# An antibody interface with an ArsR family regulator

An asparagine in a surface loop marked the middle of the binding site on this target, an ArsR family transcriptional regulator from Bacillaceae. An aspartate and a proline lay in the same loop, with helices and strands nearby. Everything said here about binding, structures and outcomes alike, was computed rather than measured.

Target sequence: MLKKTTAKSLHPYNQLFKMLNDPNRLRILLYLKNEELCVCNLMSLLDMSQPAVSQQLKKLREASLINMRRQNQWKFYRLNDNFPYLDLLMKILNELPDISHEIDALTADGTRVVCTVMER

Starting antibody Fv: VH: EVQLLESGGGLVQPGGSLRLSCAASGFTFSDFDMSWVRQAPGKGLEWVSSIYAVNGATYYADSVKGRFTISRDNSKNTLYLQMNSLRAEDTAVYYCARLYESDGETYGAFGVWGQGTTVTVSS VL: QAVLTQPASLSASPGASASLTCTLRSGVNVGYYFIYWYQQKPGSPPQYLLRYGFGNNKQQGSGVPSRFSGSKDASANAGILLISGLQSEDEADYYCMILHNAEYVFGGGTKLTVL

Backbone model:
């Protein structure tokens, strides 16, 4: 009987859904679907403190849903191209309300931080 | 300079085994997901297996599942592919490839490739 | 029933443009995928060219000329690699790739000839 090998196939999906079971992580993923963002922009979009945003980003990164890069002293985040079930994630995100206008609004009113600026 | 150098290819009979190695240099090996990709003579590219840096999770193409085992030794900066129960259709050049770059611009899956090592399975 | 289908060959003149297609099988929606492109010259390993994803989420490989660009054609369910201003060194095999159900899937490749 080969039932044992098919039974363990659900674990990766459960881990993905655990990450999606949070409104702030869902919003982060919806913003990052279309572009790379730094912590400062995510703080503004989520109206959250830096430690609170960083905690959520850590969880997403440990689950391999997002990647980070550094430029100067800023951290930029994006979806992980190599997340094995990225196609399922994208299907889910595309069924959710489109909130990309919130990024556009941040840019339009001049509050979007260009995270490459270094003060002296 | 980032480099990937495969070794361990050769001629083997059907049902035999080989172990491929990929020596990595020029980057922090333990930070990167790694893969094997193969190319049969005159044919296209076929993904074989990947191993993830964060959790060590492994993934295999259906064609090799149960026969091949990917592993890594971060202390030696080396990726391995243990190939058992080899078949004629496993004949290919095997490339070591680096999946993702944690600091820097970006990523393409398979952003860095080795030169390849040739495996020939013939009776 | 291959997941990705590419034409086997394509010819174009120097200075012209070539449009290489990567068609996803019915039921596999191009809108859910990053589309990766690789160039391979005879006797050499593949080299990463670019990926095309979603909105501004696209990326050119390091050192890849800007005359290489990616796009998607939703009505054809395809990824597209456009090479403008073709040069003789662009003659190569070109592969598309997606991450589908936890497997990396390559197209069969297109041999581009520059005549």

Binder residues carry H: for the heavy chain or L: for the light chain, and target residues have no prefix. Numbering is sequential along each chain.

In the starting model, H:Tyr52, H:Leu99, L:Leu99 and L:Tyr104 surrounded that asparagine, Asn82. Next to it, Asp81 made a hydrogen bond with L:Tyr36 and a salt bridge with L:Arg51, while CDR-L1 lay along the helix bearing Asp87, Met90 and Asn94.

## The light chain at Asp81 and Asn82

Round 1 introduced L:Y104E in CDR-L3, and the modelled interface deteriorated sharply. The tyrosine had hydrogen-bonded to Asn82, whereas the glutamate variant could not be placed reliably on the target. A shorter, charged side chain may have been unable to replace that bond, but there were no dependable new contacts to interpret.

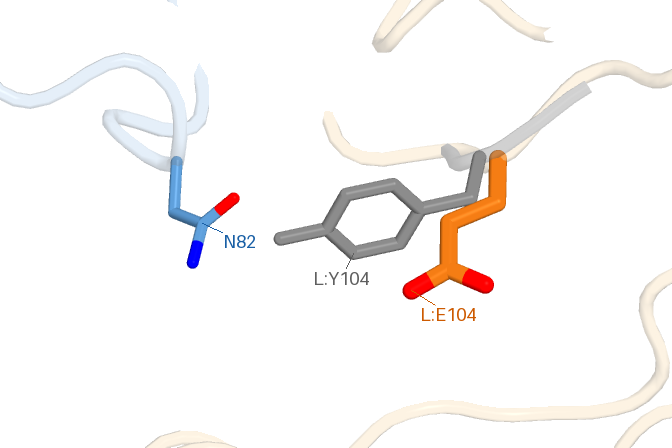
L:Y104E is shown with the old side chain in gray, the new one in orange and target Asn82 in blue. Dashes in these pictures mark polar contacts in a single prediction; the text counts only contacts that most of the models share.

In round 2, L:F34Y in CDR-L1 scored level with the starting design, which remained the incumbent, the best design so far. Either ring rested against Asp81 and Leu86, and the added hydroxyl found no hydrogen-bond partner on the target. A backbone hydrogen bond between L:Asn57 and target Asn34 disappeared at no evident net cost.

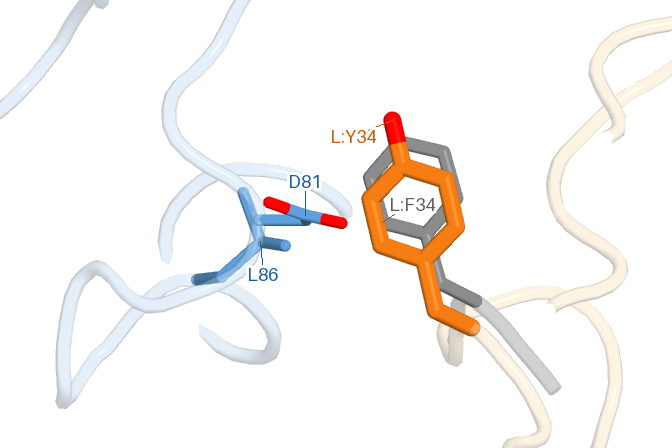
L:F34Y is shown beside target Asp81 and Leu86.

## CDR-H3 and the target strands

The substitution in round 3, H:E105V, was predicted to boost binding and was carried forward. Glutamate had made no lasting contact with the target, but valine packed against Arg69 and Arg78. Elsewhere, H:Asp33 gained a hydrogen bond to Asn82. An acid might seem the natural partner for arginines, yet their long side chains also offer nonpolar surface, which valine apparently used.

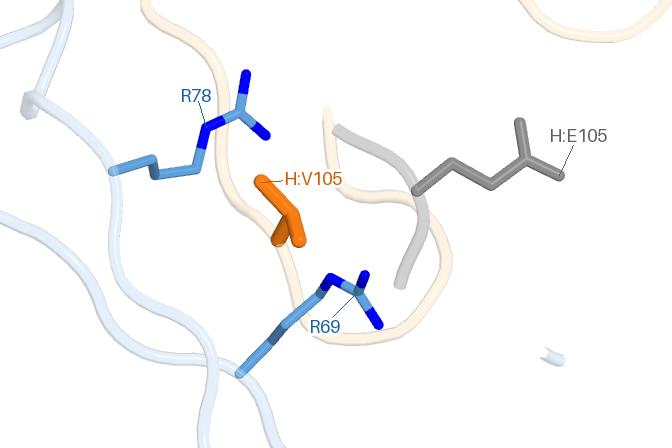
H:E105V appears with target Arg69 and Arg78, the old binder laid onto the new pose.

With H:Y107D in round 4, the design scored below the new incumbent. There, the tyrosine both leaned on Arg78 and hydrogen-bonded to it, whereas aspartate held no steady contact. The binder shifted, losing the H:Val105 packing against Arg69 and the hydrogen bonds from H:Asp33 to Asn82 and from the H:Gly108 backbone to Asp81. The ring probably braced the loop in a way that an opposite charge alone could not.

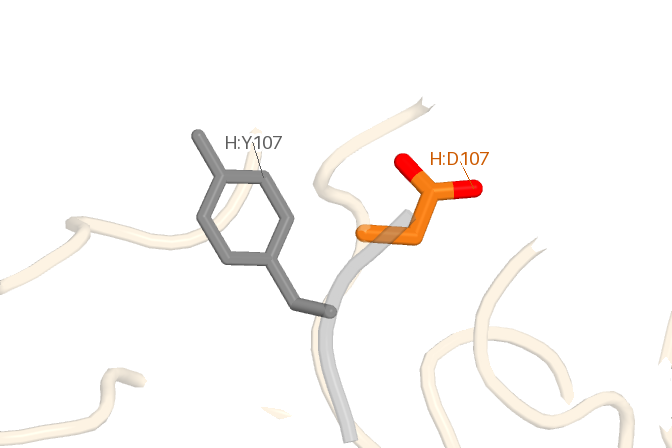
H:Y107D appears with the old binder laid onto the new pose and no target residue near enough to draw.

## The heavy chain at Asn82 and Pro84

Round 5 tested H:L99Y in CDR-H3, which left predicted binding about the same and was not kept. Tyrosine lay against Asn82 as leucine had, suggesting that the position had room for a ring but no particular use for one.

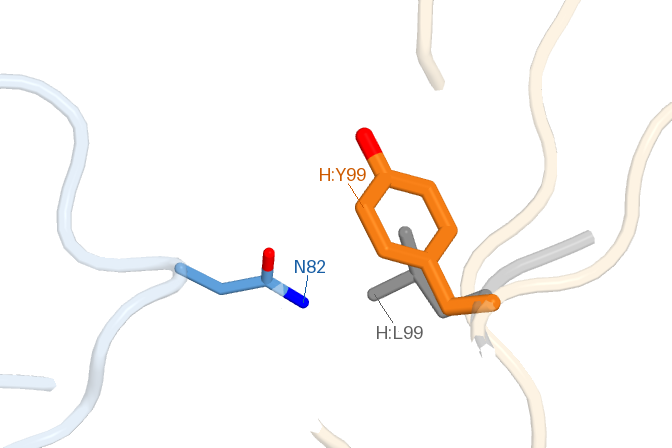
H:L99Y is shown next to target Asn82.

In round 6, H:Y52M in CDR-H2 was predicted to diminish binding. Tyrosine had hydrogen-bonded to the Asn82 backbone and packed against Asn82 and Pro84, and methionine maintained none of this. Aromatic rings sit well against proline, and a flexible side chain without a hydroxyl was presumably a poor replacement.

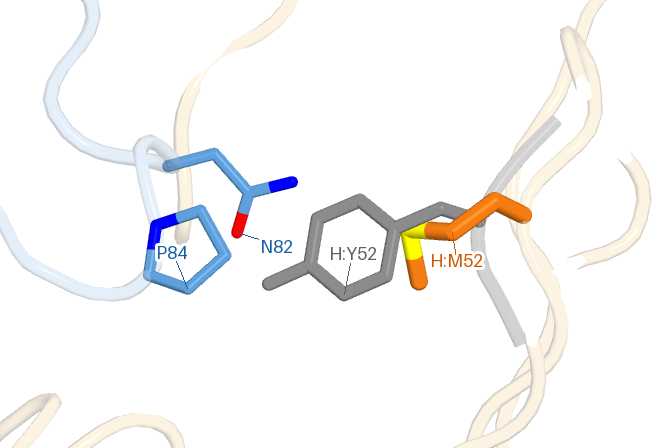
H:Y52M is shown with target Asn82 and Pro84.

## The light chain along the helix

Round 7 returned to CDR-L1 with L:F34R, which scored far below the incumbent. Arginine preserved the packing against Asp81 and Leu86 and even added a salt bridge to Asp81, although H:Tyr52 stopped packing against Asn82. These contacts hardly explained so large a drop. Since tyrosine had been tolerated, the position may prefer a neutral ring, with burial of a charge costing more than the salt bridge repaid.

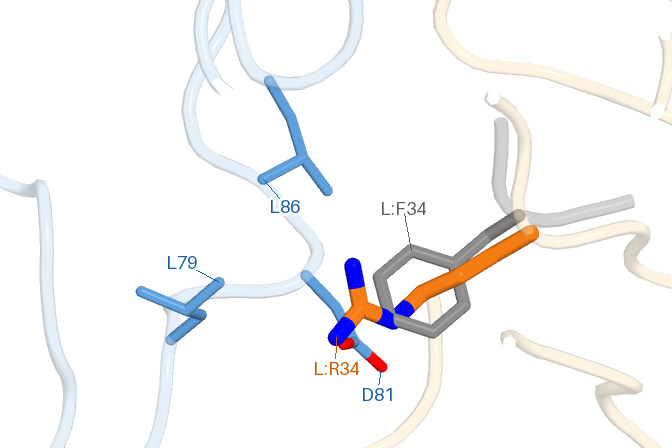
L:F34R is drawn among target Leu79, Asp81 and Leu86.

After L:F54M in CDR-L2, in round 8, the modelled interface was essentially unchanged and the incumbent stayed. Both side chains touched Met90, so nonpolar surface seemed to matter more here than aromatic character.

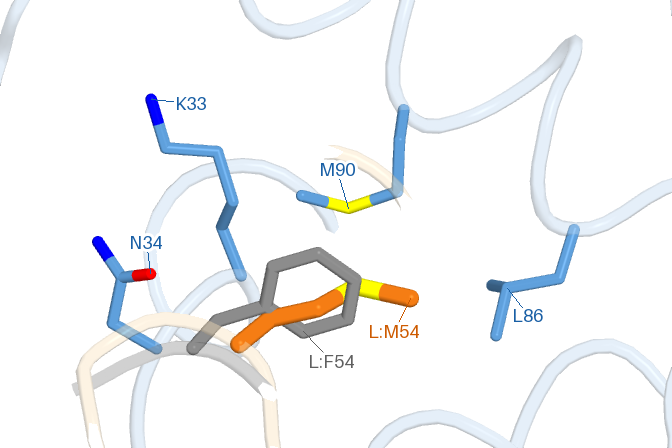
L:F54M is drawn with target Lys33, Asn34, Leu86 and Met90.

Round 9 placed L:Y33L in CDR-L1 and was predicted to diminish binding greatly. Leucine still lay against Asp87 but could not reproduce the tyrosine's hydrogen bond to it. The L:Asn101 backbone also lost its bond to Asp87, and L:Ala102 its packing against Pro84. A new bond from L:His100 to Asp87 did not compensate. The tyrosine likely both satisfied the carboxylate and helped seat the neighbouring CDR-L3.

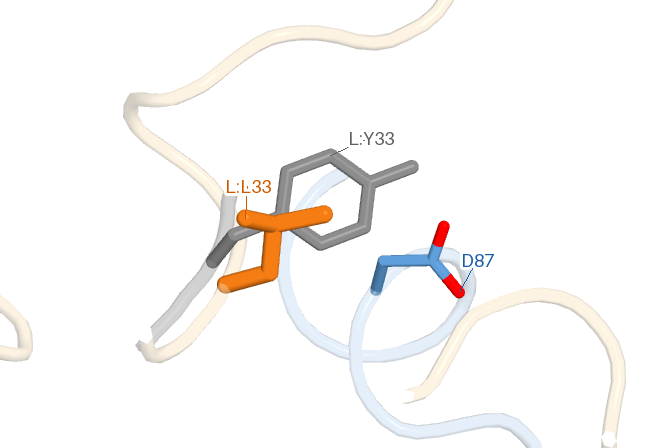
L:Y33L is shown beside target Asp87.

In round 10, the adjacent substitution L:Y32N improved the modelled interface and entered the incumbent. Tyrosine had lain across Met90, Lys91 and Asn94. Asparagine kept the packing against Met90 and Lys91 while hydrogen-bonding to Asn94. The L:Gly31 backbone also bonded to Asn94, and L:Phe54 and L:Asn57 settled against target Lys33 and Asn34, respectively. The smaller, polar side chain may have let the light chain fit more closely.

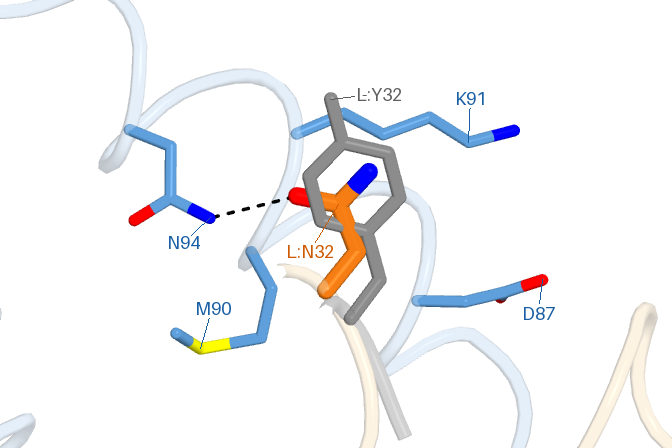
L:Y32N appears with target Asp87, Met90, Lys91 and Asn94.

## CDR-H1 beside Asn82

H:D33T, in round 11, scored above the incumbent and was carried forward. By this stage the aspartate no longer held its earlier bond to Asn82, or any persistent target contact. Threonine only grazed Asn82, but H:Tyr52 gained a further hydrogen bond to that residue. The benefit was plausibly indirect, with removal of an unused charge helping a neighbour engage.

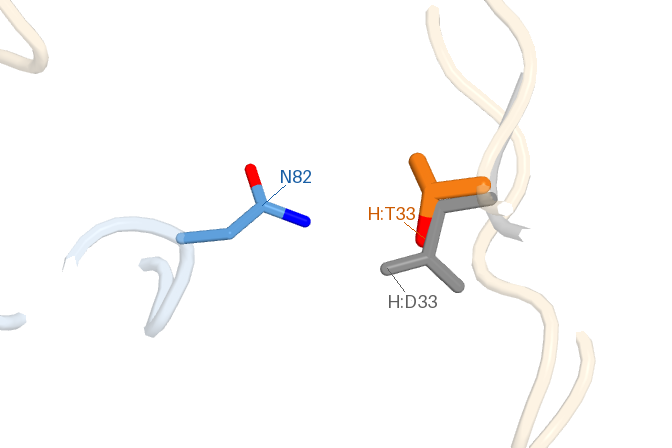
H:D33T is shown near target Asn82.

## The light-chain loops around the site

Round 12 tried L:N32I, and the modelled interface deteriorated. Isoleucine packed against Asp87, Met90 and Lys91 but gave up the hydrogen bond to Asn94. The binder moved, bringing H:Tyr100 against Asn80 and Asn82, while H:Tyr52 lost a hydrogen bond to Asn82 and both it and H:Leu99 lost their packing there. Of the side chains tried at L:32, only asparagine bonded to Asn94, which may explain its advantage.

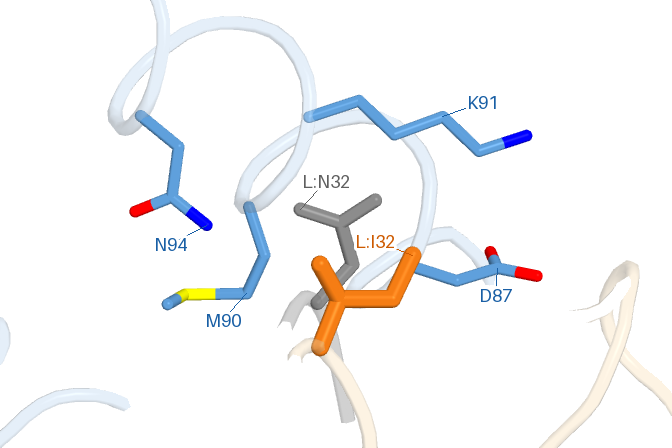
L:N32I appears with target Asp87, Met90, Lys91 and Asn94.

In round 13, L:N56Q in CDR-L2 scored on a par with the incumbent and was not adopted. The backbone hydrogen bond with target Asn34 survived, as a main-chain interaction often can. The longer glutamine also reached Glu35, without apparent benefit.

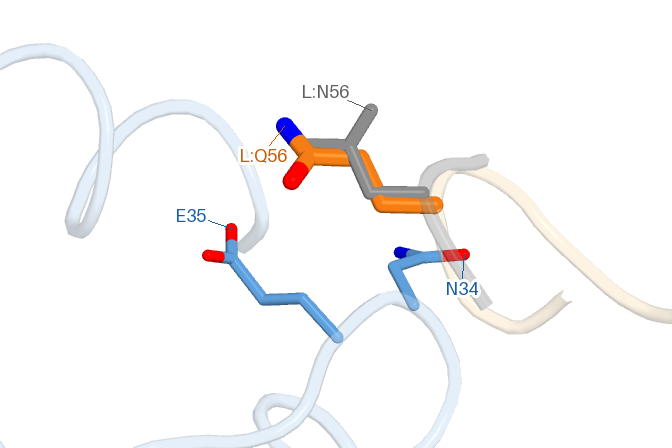
L:N56Q is drawn beside target Asn34 and Glu35.

Round 14 brought L:A102S to CDR-L3, with little effect on predicted binding, so alanine stayed. Serine retained the backbone hydrogen bond and packing with Pro84 but no longer touched Tyr85, a contact that therefore seemed minor.

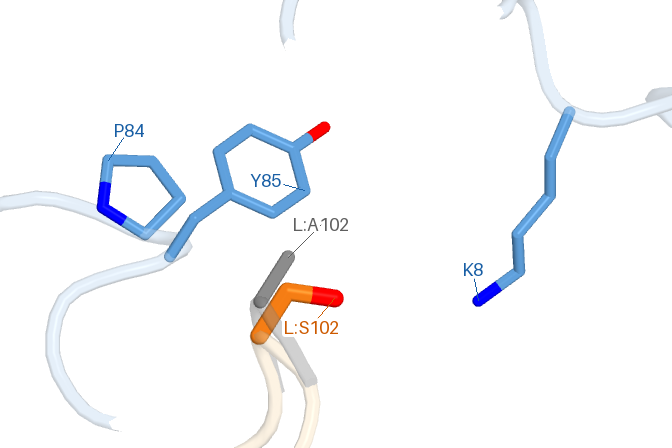
L:A102S is drawn with target Lys8, Pro84 and Tyr85.

## The whole interface

The best design combined H:E105V, L:Y32N and H:D33T. It scored far above the starting antibody, and its interface was predicted with confidence.

Final antibody Fv: VH: EVQLLESGGGLVQPGGSLRLSCAASGFTFSDFTMSWVRQAPGKGLEWVSSIYAVNGATYYADSVKGRFTISRDNSKNTLYLQMNSLRAEDTAVYYCARLYESDGVTYGAFGVWGQGTTVTVSS VL: QAVLTQPASLSASPGASASLTCTLRSGVNVGNYFIYWYQQKPGSPPQYLLRYGFGNNKQQGSGVPSRFSGSKDASANAGILLISGLQSEDEADYYCMILHNAEYVFGGGTKLTVL

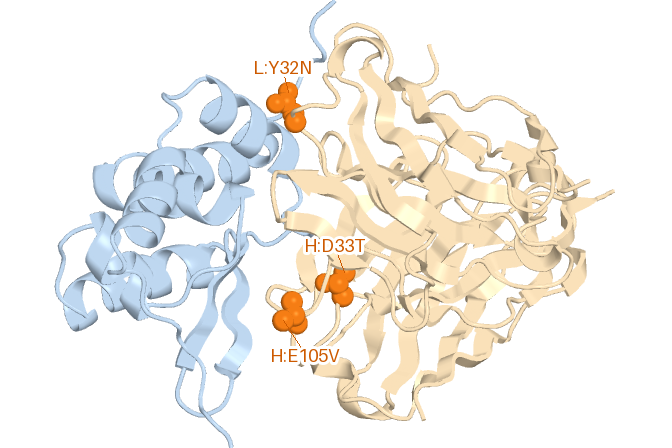
The final complex is shown with the target in pale blue, the binder in pale orange and the side chains that differ from the start as orange spheres.

## What the target asked of a binder

The predictions favored hydrogen-bonding tyrosines at the main contact points: H:Tyr52 and L:Tyr104 at Asn82, L:Tyr33 at Asp87, and H:Tyr107 at Arg78. They also favored a neutral aromatic ring at L:34, against Asp81 and Leu86. L:Tyr36 and L:Arg51 still engaged Asp81 in the final model but were never varied.

Around these positions, the models preferred compact, uncharged side chains: valine at H:105 against the arginines, asparagine at L:32 to bond with Asn94, and threonine at H:33 beside Asn82. H:99, L:54, L:56 and L:102 each tolerated the one alternative tried, which preserved its main packing or backbone contact.

The changes to avoid, by these predictions, were trading a hydrogen-bonding side chain for a purely nonpolar one and replacing an interface ring with a charged residue, even where the target offered an opposite charge nearby.